Engineer: The target is a ketosteroid isomerase-like protein from Actinomycetes.

Target sequence: MSSAEQVVRTYFDALEAQDLATVAAALAEDVVWHQPGANRFSGVQRGATAVGAMIAGMTEISGGSFALTVTAPLLVNDDTVAAHIHFSASRDGATLDQDGIDVLKVTDGKISEVWLFSADQPAEDAFWG

Starting minibinder: RKFTIEDVYKLAEELLNEGIITKKDVEALKEFFKEFGLEDDSPEIQGVMNFLIDIRALKNKQQ

This is the structural model for those sequences.
Amino acid sequence: MSSAEQVVRTYFDALEAQDLATVAAALAEDVVWHQPGANRFSGVQRGATAVGAMIAGMTEISGGSFALTVTAPLLVNDDTVAAHIHFSASRDGATLDQDGIDVLKVTDGKISEVWLFSADQPAEDAFWG
Amino acid sequence: RKFTIEDVYKLAEELLNEGIITKKDVEALKEFFKEFGLEDDSPEIQGVMNFLIDIRALKNKQQ
């Protein structure tokens, strides 16, 4: 298992366990995170603390129901990892339940940049608002 | 008790003084609240507060 793959596996294991402090510890201090679409969380978040706060916000407004899992073996190209994921949440009687892809770059043993690609962007945008 | 944005900023400053987060982290957190229009009654604030508490606890265990 490559070092990039190990870093990303640690990150996803923590995220699946909703251990957001460990998630943030896996991110570079200056991580750049690209959230797709046109919803309240969309755009570029910079810094491990801001990214952790974003995920904590998603979790809180969904009453703790936000969940993300890796659904296929990680795909590795040098220091870049592609992950097939599934994520779900419930809020205010609405549900989000879809697949996506995270692309994660690893630099110096930390995740340094992330892009999310969502299978149903309109549904995601409507759900987060 | 229900946390406010002021409570978040106070804890963020404590984490900064303890070397757990940086000035850039504090500014990014402020920008996050401003950009998303979060107010004291926004439920996200409770999640953010719990997150900051947890990162301090994690750093303390590593000592």

Analyst: All structures and binding effects here are computed predictions, with none measured in a laboratory.

Engineer: What does Asp54→Ile do, in the binder's third helix?

Analyst: It ranks far worse than the starting design, which remains the reference. Asp54 only grazes target Ala21, yet with isoleucine the binder cannot be placed reliably. So faint a contact doesn't explain the drop.

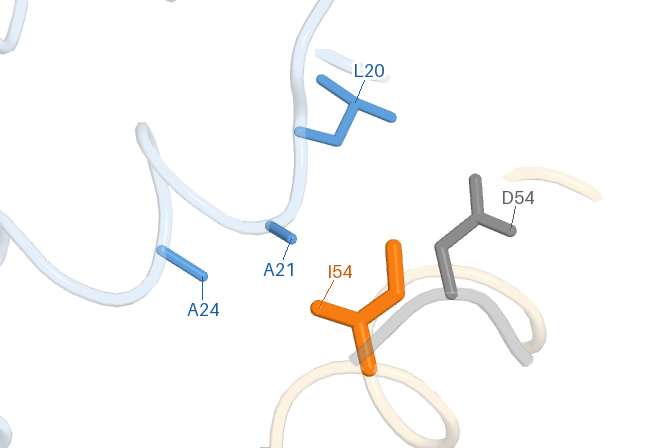
Asp54→Ile near target Leu20, Ala21 and Ala24, with the old side chain gray, the new one orange and target residues blue. Only one of the repeated predictions is pictured each time, with dashes for its possible hydrogen bonds; the text counts only contacts that most of the models share.

Engineer: And Val48→Ala, in the same helix?

Analyst: That ranks worse. Valine rests against target Ala53, and the variant's binding position is uncertain. Trimming the side chain may weaken hydrophobic packing in this version of the binder.

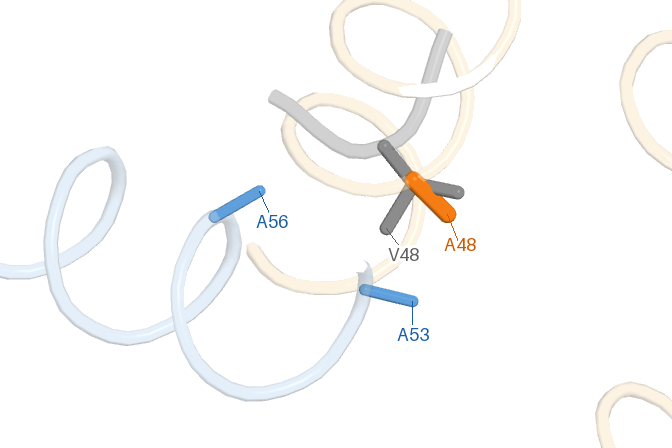
Val48→Ala beside target Ala53 and Ala56.

Engineer: What about Leu29→Phe + Phe36→Pro, in the second helix?

Analyst: The pair ranks far worse, with no dependable model of the complex. Leu29 brushes target Ala53, while Phe36 lies against target Arg40 and Phe41. Proline removes that ring and tends to disrupt helices, though the bulkier Phe29 could also contribute.

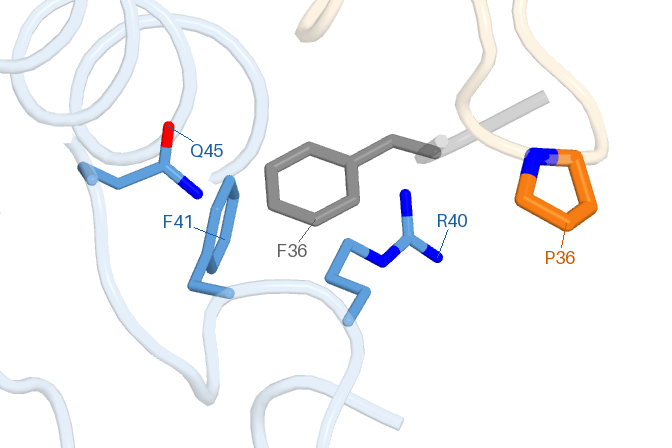
Phe36→Pro overlaid on the earlier design's pose, near target Arg40, Phe41 and Gln45.

Engineer: How does Phe32→Tyr + Gln46→Arg + Val48→Ala fare?

Analyst: It ranks far better and becomes the reference. Tyr32 keeps phenylalanine's contacts with target Ala53 and Met54 and also reaches Gln45 and Ala50. Arg46 turns simple contact with target Glu60 into a salt bridge between opposite charges. Ala48 hardly reaches target Ala53. Elsewhere, binder Lys24 meets target Glu29, Phe36 shifts from target Arg40 toward Ser42 and Gly43, and Glu44 leaves target Gly57 and Ile61. Since Ala48 hurts alone, the other edits probably drive the gain, but their shares are unknown.

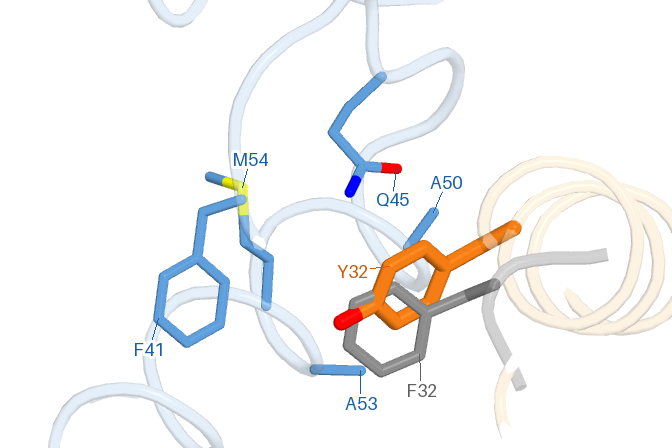
Phe32→Tyr among target Phe41, Gln45, Ala50, Ala53 and Met54.

Engineer: What comes of Asp25→Asn + Phe36→Leu + Phe51→Leu?

Analyst: This round ranks far worse. Asn25 still hydrogen-bonds to target Thr49, now through backbone, and removes a negative charge near target Glu29. But Leu36 loses the ring's hold on target Phe41, Ser42, Gly43 and Gln45. Leu51 keeps target Leu20 and Gly52 while giving up Ala24, Thr49 and Ala53. Leucine seems too small to replace these broad rings, although neither swap is isolated.

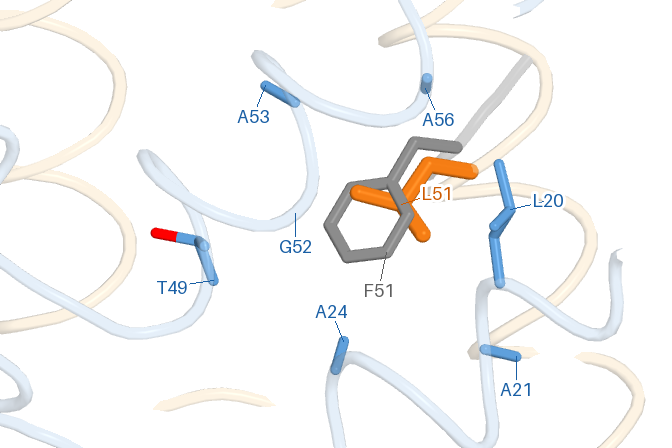
Phe51→Leu facing target Leu20, Ala24, Thr49, Gly52 and Ala53.

Engineer: Take Ala28→Gly + Leu29→Met + Asp54→Gln.

Analyst: Together they rank worse. Gly28, like alanine, only skims target Arg46 and Ala50, and Met29 preserves leucine's contact with target Thr49. Gln54 adds hydrogen bonds to the backbone of target Leu20 and Ala21. The contacts don't explain the decline, though glycine may loosen the second helix.

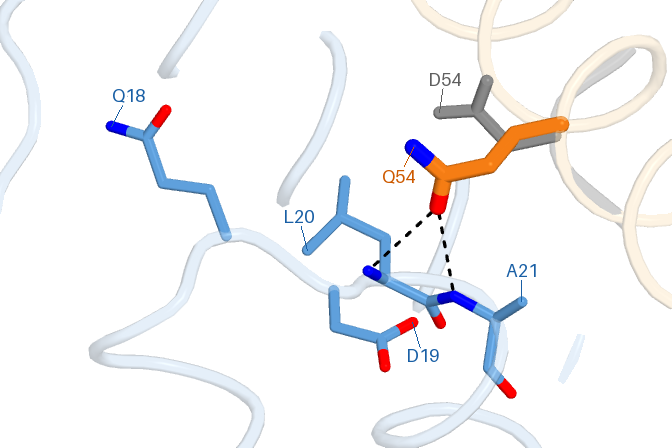
Asp54→Gln beside target Gln18, Asp19, Leu20 and Ala21.

Engineer: What happens with Tyr32→Phe + Pro43→Arg + Phe51→Ile?

Analyst: The design ranks far worse, and no trustworthy binding position emerges. The edits remove Tyr32's hydroxyl, the proline lying against target Ile61, and the ring spanning target Leu20 to Ala53. Any of those losses could matter.

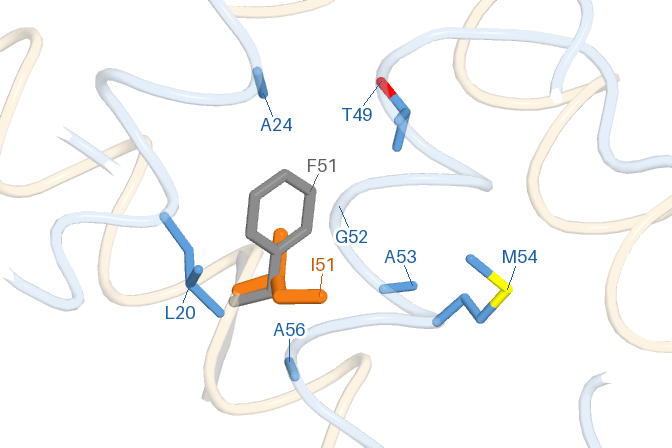
Phe51→Ile superimposed on the earlier design's pose, near target Leu20, Ala24, Thr49 and Ala53.

Engineer: And Lys59→Tyr, late in the third helix?

Analyst: It ranks better and is carried forward. Neither side chain has lasting contact with the target, so the benefit is presumably indirect. Binder Ile55 now rests on target Ala21, and Asp25's hydrogen bond with target Thr49 switches to a backbone one.

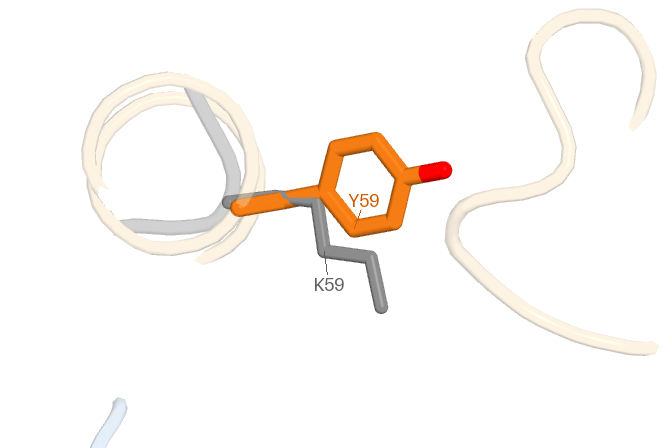
Lys59→Tyr, with no target residue near enough to draw.

Engineer: What does Ala28→Val do, in the second helix?

Analyst: It ranks far worse. Alanine sits just within reach of target Arg46, Gly47, Thr49 and Ala50, whereas valine leaves the complex without a reliable arrangement. A branched side chain probably crowds this close approach, and valine also suits helices less well.

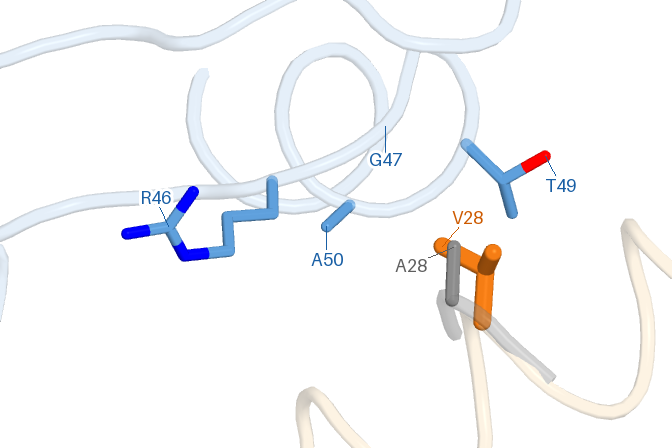
Ala28→Val opposite target Arg46, Gly47, Thr49 and Ala50.

Engineer: How about Lys24→Gln + Pro43→Leu + Phe51→Ile?

Analyst: That combination ranks far worse, with the binder's placement in doubt. In the reference, Lys24 lies against target Glu29, Pro43 against Glu60 and Ile61, and Phe51 across the patch around Leu20 and Ala53. Every variant lacking Phe51 drops sharply, which implicates the ring, but other edits always accompany its loss.

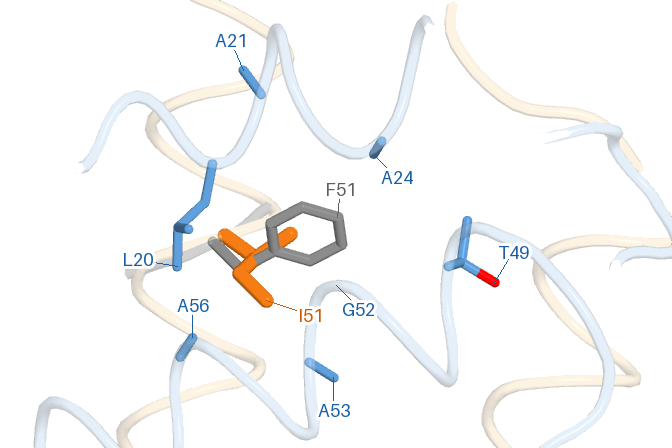
Phe51→Ile laid over the earlier design's pose, facing target Leu20, Ala24, Gly52 and Ala53.

Engineer: What follows from Lys34→Glu + Leu58→Thr?

Analyst: The pair ranks better, giving a new reference. Position 34 stays clear of the target, and the smaller, more polar Thr58 touches target Ala21 as leucine does. Binder Thr22 gains packing against target Glu29. These modest changes don't reveal which edit helps.

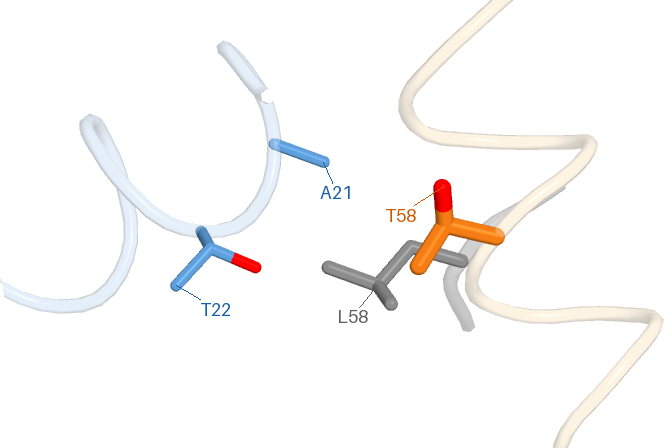
Leu58→Thr next to target Ala21 and Thr22.

Engineer: And Thr22→Ser + Asp25→Ala, in a loop and the helix after it?

Analyst: They rank worse. Ser22 keeps the hydrogen bond to target Glu29 but loses threonine's packing there. Ala25 keeps the backbone hydrogen bond and contact with target Thr49. Binder Lys24 and Leu29 slip off target Glu29 and Thr49, respectively. Looser packing apparently outweighs any relief from removing Asp25's charge near Glu29.

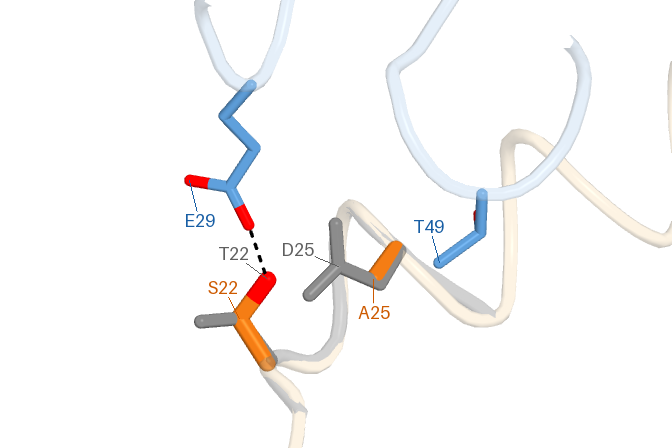
Thr22→Ser + Asp25→Ala beside target Glu29 and Thr49.

Engineer: What about Arg1→Gln, at the binder's tip?

Analyst: It ranks about the same and is not kept. Neither residue engages the target steadily, so this charge seems dispensable.

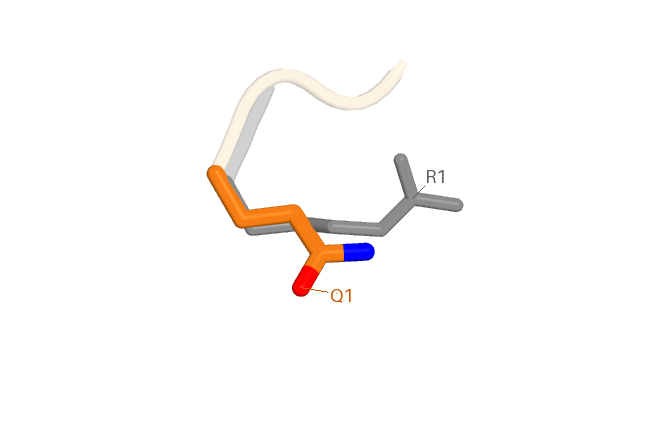
Arg1→Gln, with no target residue in drawing range.

Engineer: How does Asp25→Ala + Ala28→Glu + Leu38→Ala do?

Analyst: This one ranks far worse. Ala25 loses its hydrogen bond to target Thr49, Glu28 leans on target Arg46 without forming a salt bridge, and loop position 38 stays off the target. Binder Lys24, Tyr32 and Phe36 lose target Glu29, Ala53 and Phe41, respectively, though Phe36 picks up Arg40 and Pro43 picks up Glu60. As with valine, extra bulk at 28 may displace the helix, but here it isn't isolated.

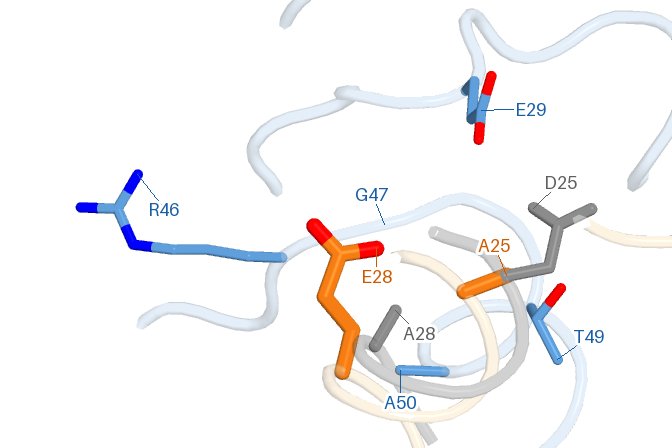
Asp25→Ala + Ala28→Glu near target Glu29, Arg46, Thr49 and Ala50.

Engineer: Consider Glu6→Gln + Ile55→Leu + Gln62→Asn.

Analyst: The ranking is essentially unchanged, and the reference stays. Positions 6 and 62 make no stable target contact, and Leu55 covers target Ala21 as isoleucine does. Either hydrophobic shape appears acceptable there.

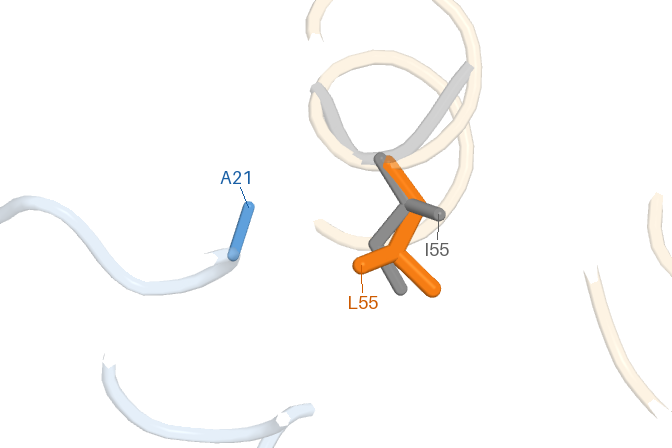
Ile55→Leu against target Ala21.

Engineer: What does Gly47→Ala do, within the third helix?

Analyst: It ranks worse. Glycine passes lightly by target Ala56, Gly57 and Glu60, while alanine presses on Ala56 and Glu60. Binder Glu44 gains contact with target Ile61, but Asn50 loses its hydrogen bond to target Glu60. Even a methyl group may hold the helices too far apart for that bond.

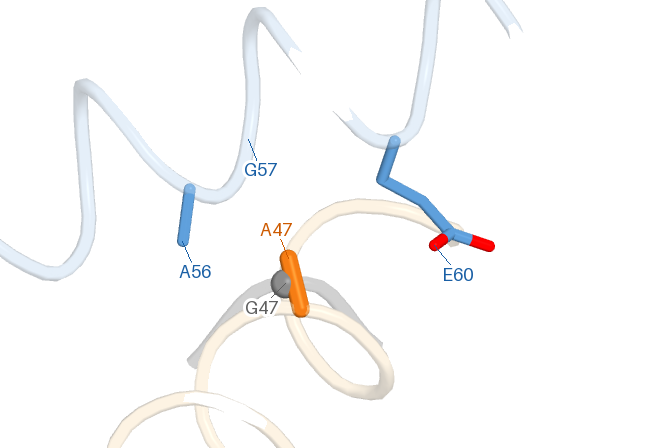
Gly47→Ala facing target Ala56, Gly57 and Glu60.

Engineer: And Phe33→Ile, in the second helix?

Analyst: It ranks level with the reference and is left out. Neither side chain settles against the target. Binder Leu29 loses touch with target Thr49, suggesting that this contact alone matters little.

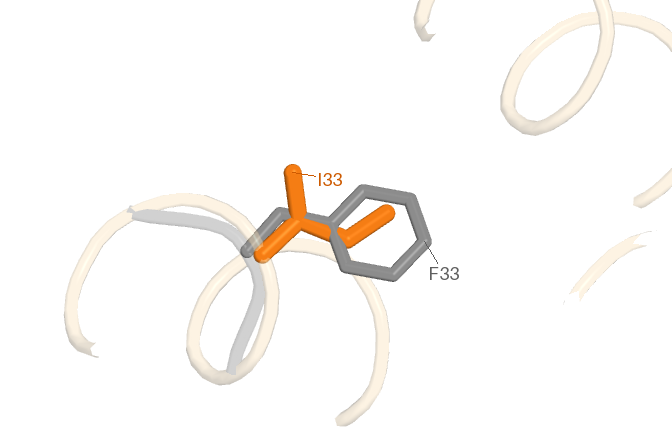
Phe33→Ile, with no target residue close enough to show.

Engineer: What does Asp54→Ile do on the current reference?

Analyst: Again it ranks far worse, without a credible binding position. Asp54 now sits near target Asp19, yet removing that apparent repulsion brings no benefit. Aspartate outranks both replacements tried, although glutamine comes with other edits, and the contacts don't say why.

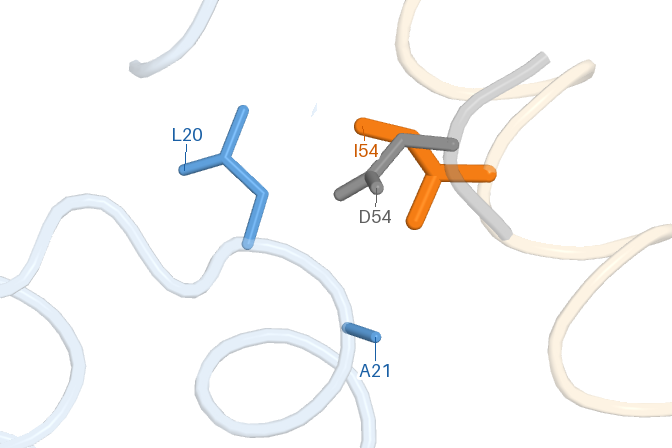
Asp54→Ile near target Leu20 and Ala21.

Engineer: Which design is best overall?

Analyst: The one carrying Phe32→Tyr + Lys34→Glu + Gln46→Arg + Val48→Ala + Leu58→Thr + Lys59→Tyr. It ranks far better than the start, and its interface is predicted with confidence.

Final minibinder: RKFTIEDVYKLAEELLNEGIITKKDVEALKEYFEEFGLEDDSPEIRGAMNFLIDIRATYNKQQ

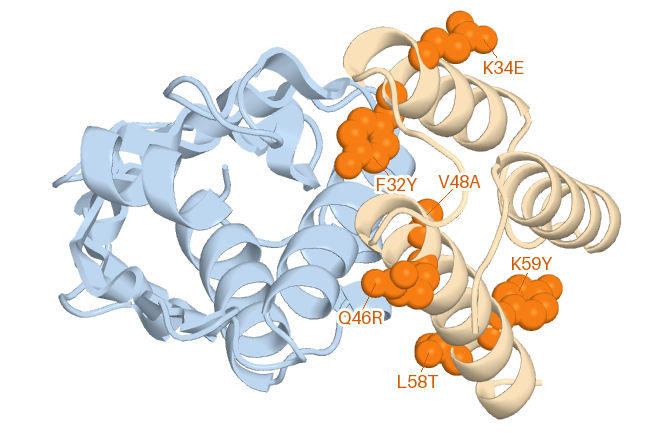
The final complex, with the target pale blue, the binder pale orange and side chains that differ from the start as orange spheres.

Engineer: So what does this target want from a binder?

Analyst: The predictions favor aromatic rings on the binder's second and third helices: Tyr32 over target Gln45, Ala50, Ala53 and Met54, Phe36 along target Phe41 to Gln45, and Phe51 across target Leu20, Ala24, Thr49, Gly52 and Ala53. Support for each comes from combined edits.

Around them, the favored design has complementary polar groups. Binder Arg46 and Asn50 meet target Glu60, Glu44 pairs with target Arg40, Thr22 and Lys24 meet target Glu29, and Asp25 sits on target Thr49. Binder Pro43 rests on target Ile61, while isoleucine or leucine at 55 and threonine at 58 cover target Ala21.

Where the chains approach closely, the predictions favor very small residues, namely binder Ala28 and Gly47. They argue against enlarging those, shrinking the interface rings, or putting isoleucine at 54, and no variant that removes Asp25 or Asp54 gains from shedding a like charge.